The starting design is a helical minibinder of 65 residues that lays its first two helices across the thiamine biosynthesis protein ThiS from Arsenicicoccus. Every structure and binding outcome here is predicted by computation, and none has been measured.

The target sequence: MSVTMRLPAPLQAMVQAPPEVVLDLPADASLADALDELRRRHPTVENKVRDERGALREHVNVFVDGADVKRGAGLVTVLPQGATVIVLSAVSGG

The starting binder: MESYSPEEKKELVASLKEDFEDYVARKGDPEEKKKIIAEFKKIMENIAEDDPDFAEELKEIEKAQ

In the binder's opening loop, E2 and Y4 rest against target R71, and Y4 hydrogen-bonds to target D68. Along helix 1, L12 meets target N61, L16 meets target L88, D19 hydrogen-bonds to the backbone of target A9, and Y23 lies against target R6. From helix 2, I43 and I47 cover target F63, while N46 bonds to the backbone of target G66.

Might the D19L, Y23R mutant bind more poorly than the start? Yes, poorer binding is expected. Leucine cannot supply the side-chain bond to target A9, and arginine brings positive charge near target R6. Either could hurt, but the mutant cannot be placed reliably, so its contacts are unknown.

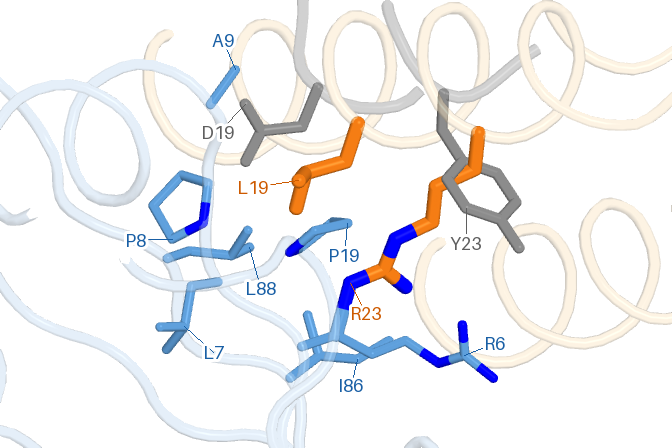
D19L and Y23R near target R6, P8 and A9, with old side chains in gray, new ones in orange and target residues in blue. These views use one predicted model apiece and draw its polar contacts as dashes; the text follows the consensus of the predictions, so the two can differ.

Is Y4L with L16I better, worse or a tie? Far worse, by prediction. No dependable pose emerges. Leucine lacks the hydroxyl that tyrosine offers target D68, and isoleucine, branching closer to the backbone, may fit differently against target L88.

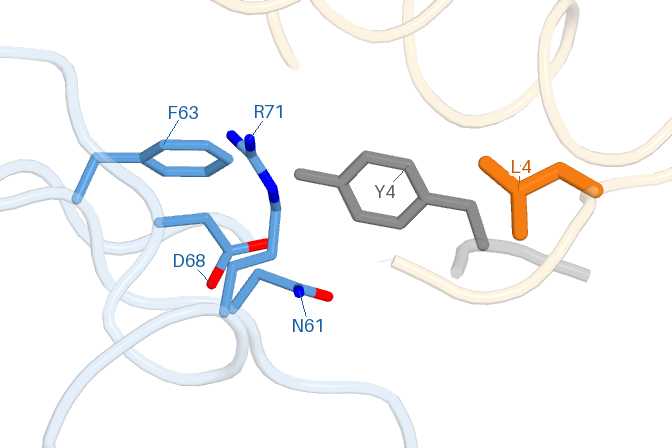
Y4L laid onto the earlier design's pose, beside target N61, F63, D68 and R71.

Would D19S with I43V outcompete the starting design? Plausibly not; they look evenly matched in the prediction. S19 gives up the bond to target A9, and V43 keeps target F63 and G66 but no longer reaches I86. Binder Y23 gains bonds to the backbone of target L7 and P19, which may compensate. The start remains the current lead.

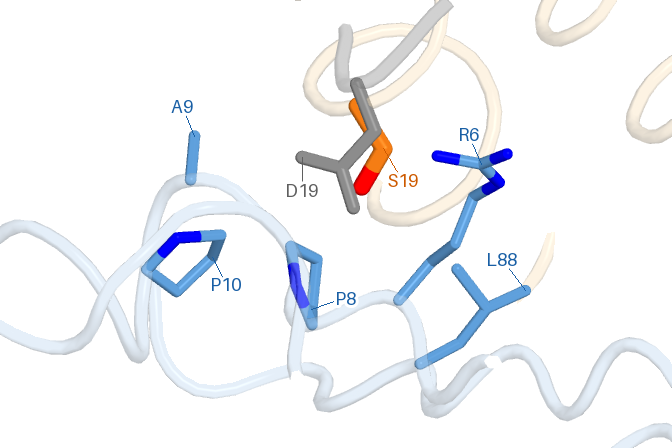
D19S beside target P8, A9, P10 and L88.

Is binding enhanced by E2F with D22Y? Yes, predicted binding is enhanced. F2 lies against target K70 as well as R71, whose long carbon stems suit an aromatic ring. Y22 keeps the contact with target A9 and takes over from binder R26 in bonding to target Q12. Binder E39 also gains a salt bridge to target R6 and a bond to target T84. The credit cannot be divided, and both substitutions enter the current lead.

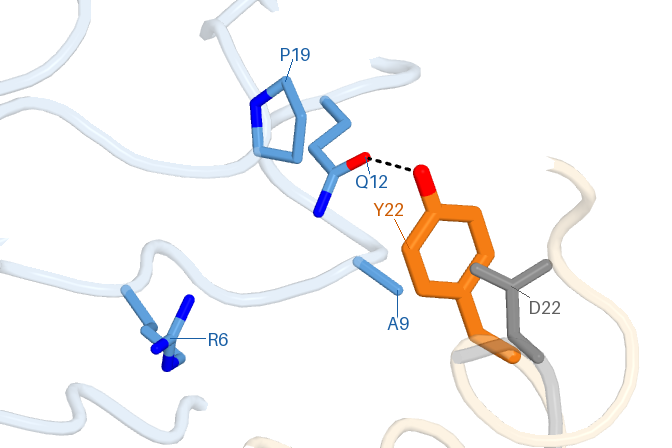
D22Y beside target R6, A9, Q12 and P19.

Up, down or flat: where does Y4R with K17R take binding? Up, by a large predicted margin. R4 turns a hydrogen bond with target D68 into a salt bridge and adds a bond to target N61, despite the nearby positive charge of target K70. Position 17 makes no lasting target contact before or after, so R4 is the likelier cause, though it is not tested alone. Both are carried forward.

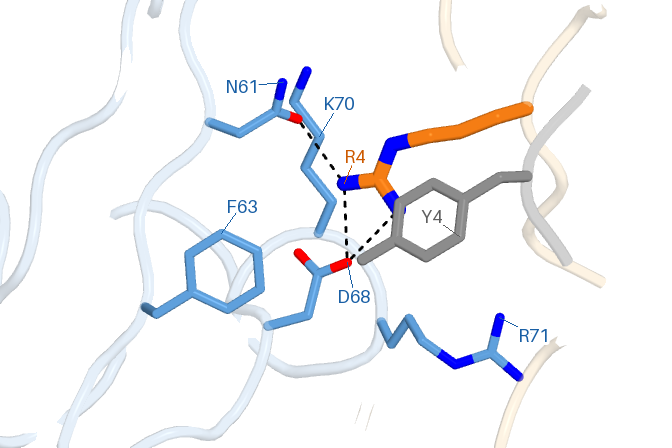
Y4R among target N61, D68, K70 and R71.

Might D19G with Y23M bind more poorly than this new lead? Yes, far poorer binding is expected. The pose is uncertain, but neither new side chain can reproduce the bonds from binder D19 and Y23 to the backbone of target A9 and P19. Glycine may also loosen helix 1.

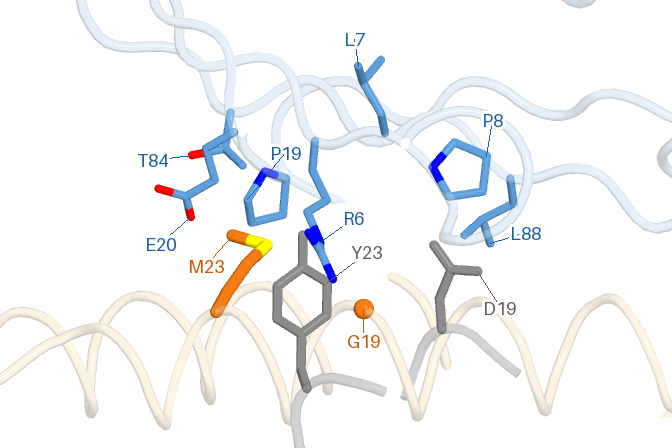
D19G and Y23M near target R6, P8, P19 and L88.

Does E11I with E18D rate as better, worse or a tie? Worse, as modelled. On helix 1, position 11 moves from target A90 to H59, and the shorter D18 only grazes target P10, where glutamate rests. Both new residues also favor helices less than glutamate, which may contribute.

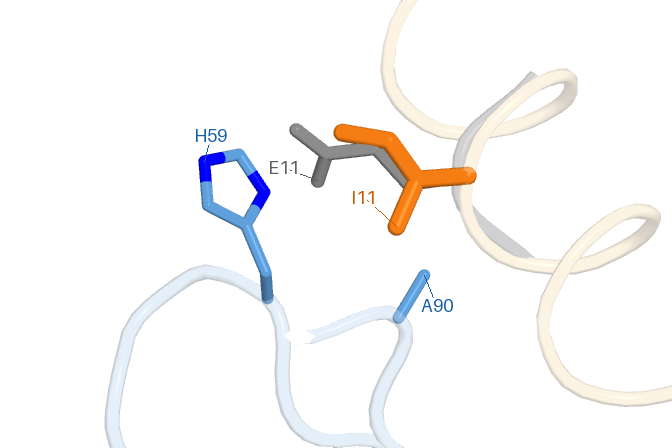
E11I with target H59 and A90.

Would F2D with Y22H outcompete the current lead? No, it is predicted to lose heavily. D2 leaves target K70 and scarcely reaches R71, while H22 keeps target A9 but loses Q12 and P19. Shrinking both aromatic contacts plausibly costs more than a favorable charge at position 2 returns.

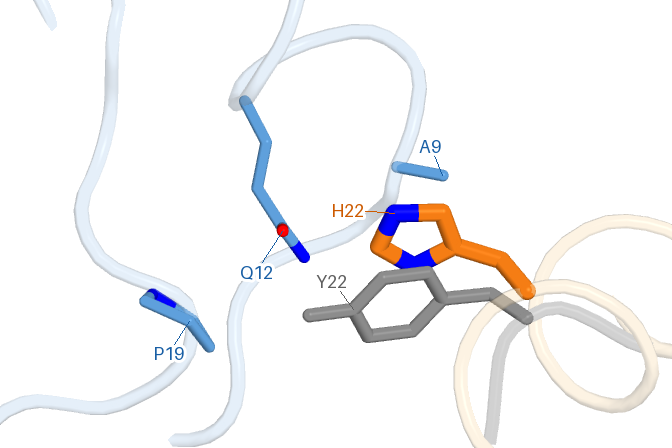
Y22H beside target A9, Q12 and P19.

Is binding enhanced by F2N with E18S? No, computed binding is greatly diminished. N2 merely brushes target K70 and R71, and S18 lets go of target P10. These small polar side chains seem unable to cover the same surface.

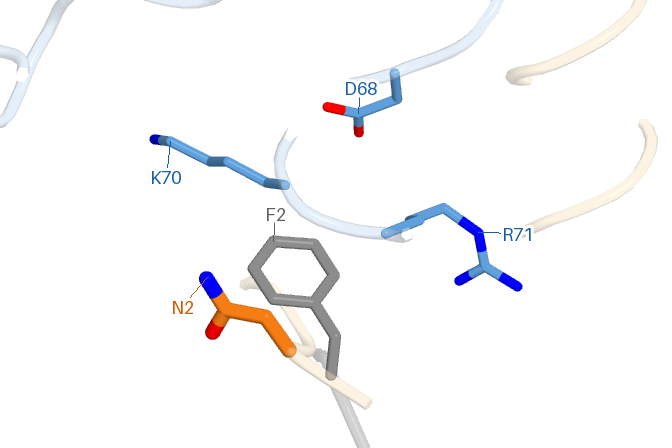
F2N near target D68, K70 and R71.

Does R4A with K42R send binding up, down or leave it flat? Sharply down, the prediction says. Alanine cannot make the links to target D68 and N61, a likely cost. Without a trustworthy pose, we cannot say what R42 does where lysine leans on target D65.

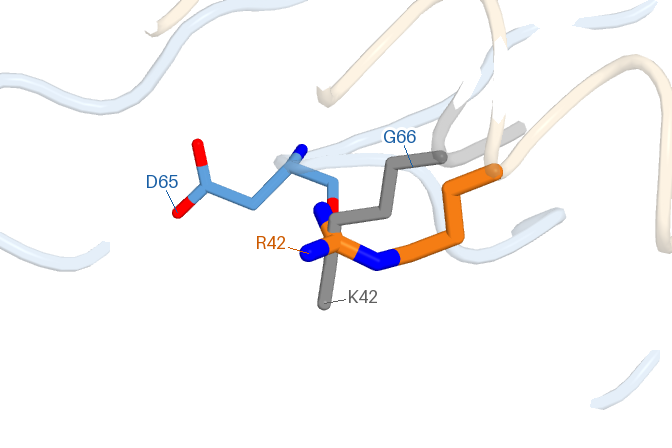
K42R beside target D65 and G66.

Might D19E with N46D weaken binding? Yes, much weaker binding is expected. E19 preserves the contacts of aspartate, but D46 loses the bond to the backbone of target G66, and binder I47 slips off target F63. Suspicion falls on position 46, since asparagine can donate a hydrogen bond and a charged aspartate cannot.

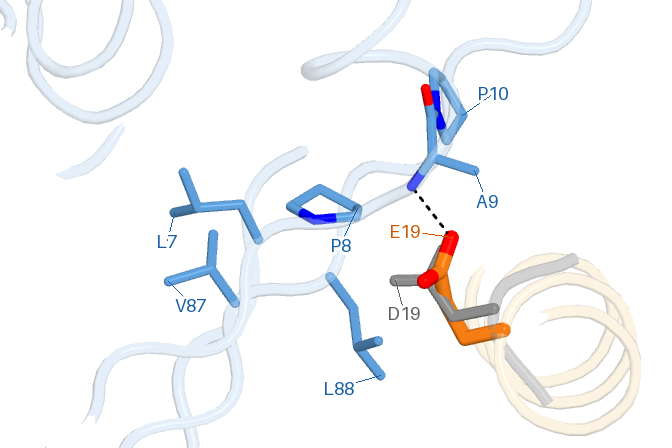
D19E beside target P8, A9 and L88.

Better, worse or a tie for F2Y with D50G? Much worse, as computed. Y2 still lies against target K70 and R71, but G50 removes a salt bridge from helix 2 to target R71. That loss and glycine's flexibility are plausible causes, although the tyrosine may share the blame.

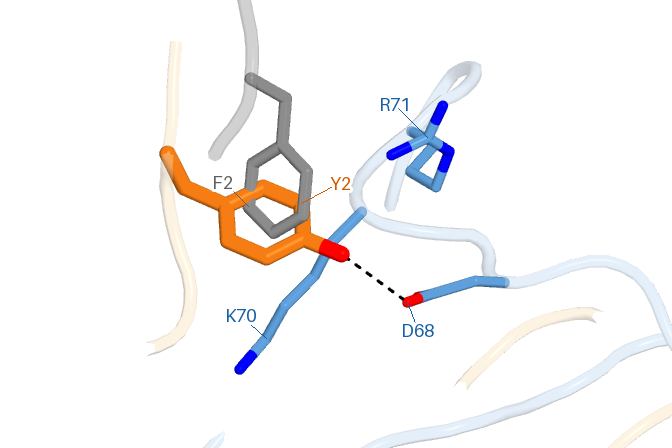
F2Y near target D68, K70 and R71.

Would F2Y paired with I43M outcompete the current lead? No, it is expected to fall far behind. Y2 keeps its packing and adds a backbone hydrogen bond with target R71. M43 holds target F63 and I86 but trades G66 for L88. Flexible methionine may fit less snugly, yet both F2Y mutants fare badly, and the contacts do not settle why.

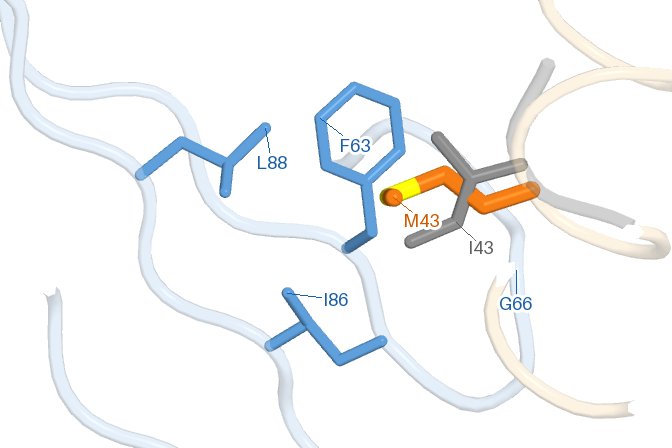
I43M among target F63, G66, I86 and L88.

Does E18W with Y23L enhance binding? No, modelled binding is much diminished. W18 covers target A9 as well as P10, while L23 rests on target R6 without the bond to target P19. Every mutant replacing binder Y23 loses ground, suggesting that its hydroxyl matters, though each carries another substitution.

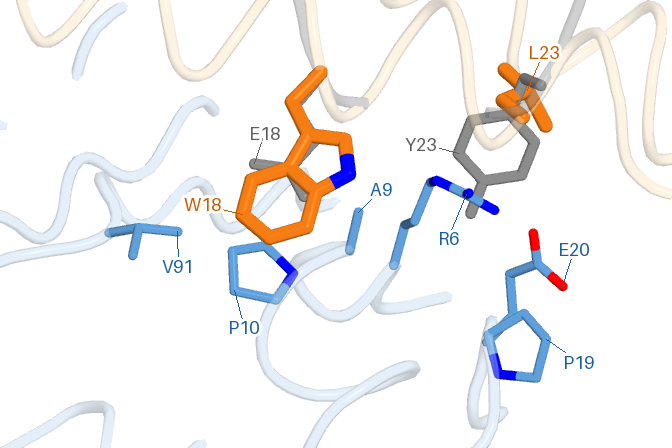
E18W and Y23L near target R6, A9, P10 and P19.

Up, down or flat for F2E with E57D? Steeply down, by prediction. E2 loses target K70 and hardly meets R71, whereas position 57, on helix 3, has no steady contact in either form. This again suggests that position 2 gains more from a ring than from an opposite charge.

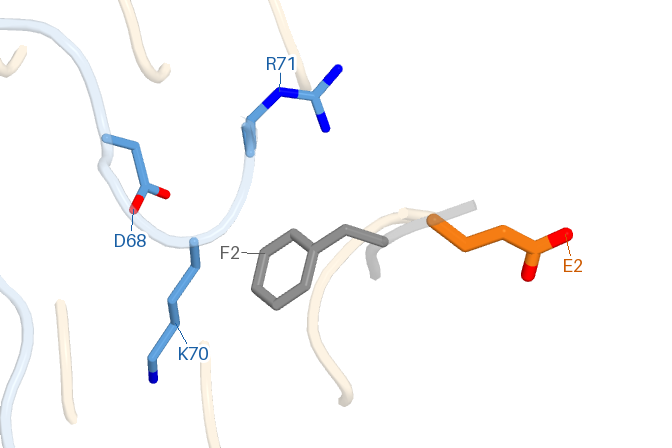
F2E near target D68, K70 and R71.

Might Y22E with R26Q bind more poorly? Yes, a large drop is expected. The mutant has no reliable placement. Glutamate lacks the ring that spans target A9, Q12 and P19, and neutral glutamine cannot keep the salt bridge from binder R26 to target E20, so both could contribute.

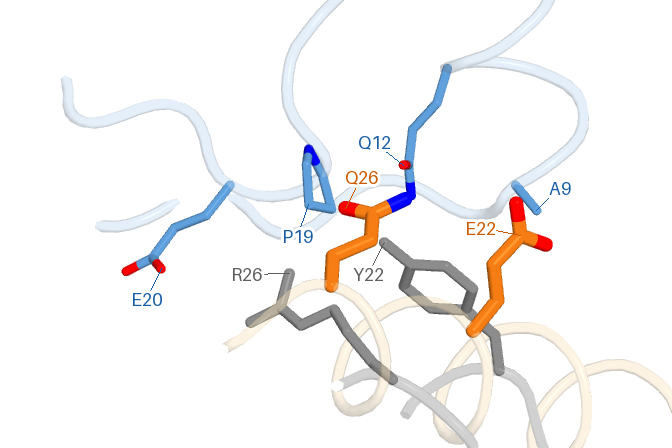
Y22E and R26Q near target A9, Q12, P19 and E20.

Which fits R4Q with R26D: better, worse or a tie? Worse, by a wide computed margin. Q4 loses the salt bridge to target D68 and only skims N61, while D26 loses the bridge to target E20. Relief from nearby positive charges apparently does not repay those losses.

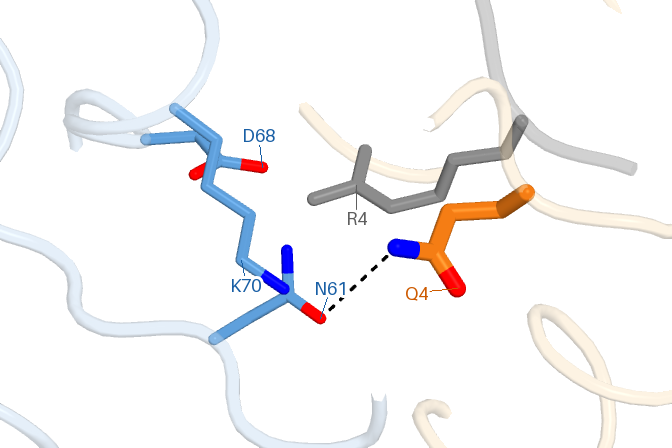
R4Q beside target N61, D68 and K70.

The best design overall therefore carries E2F, Y4R, K17R and D22Y. It is predicted to bind far better than the start, with a confidently modelled interface.

Its sequence: MFSRSPEEKKELVASLREDFEYYVARKGDPEEKKKIIAEFKKIMENIAEDDPDFAEELKEIEKAQ

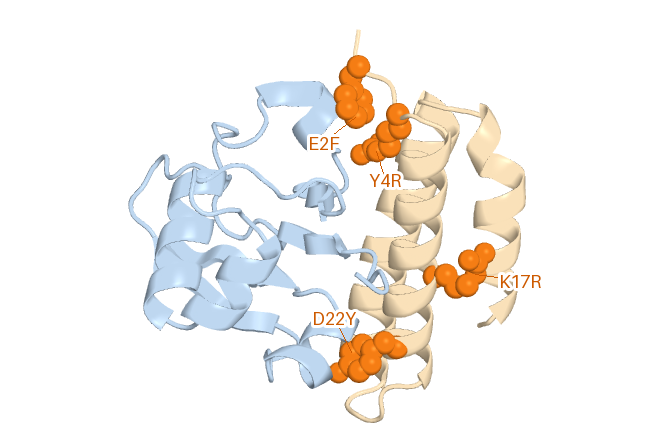
The final complex, with the target in pale blue, the binder in pale orange and side chains that differ from the start as orange spheres.

What, then, does this target want? In the binder's opening loop, the predictions favor phenylalanine at position 2 against target K70 and R71, and arginine at 4 reaching target D68 and N61. On helix 1, they favor tyrosines at 22 and 23, bonding to target Q12 and the backbone of target P19. Between these sites, binder L12, L16, F40, I43 and I47 form a hydrophobic face over target F63, I86 and L88. Around it, binder N46 bonds to target G66, and binder R26, E39 and D50 pair with target E20, R6 and R71, respectively.

Because substitutions come in pairs, each single-position preference is an inference, and there is some latitude, as D19S with I43V shows. Still, the predictions argue against small or acidic replacements for the aromatic residues, against removing salt bridges or hydrogen-bond donors, and against glycine in the contacting helices. Even tyrosine at position 2 should not be assumed to stand in for phenylalanine.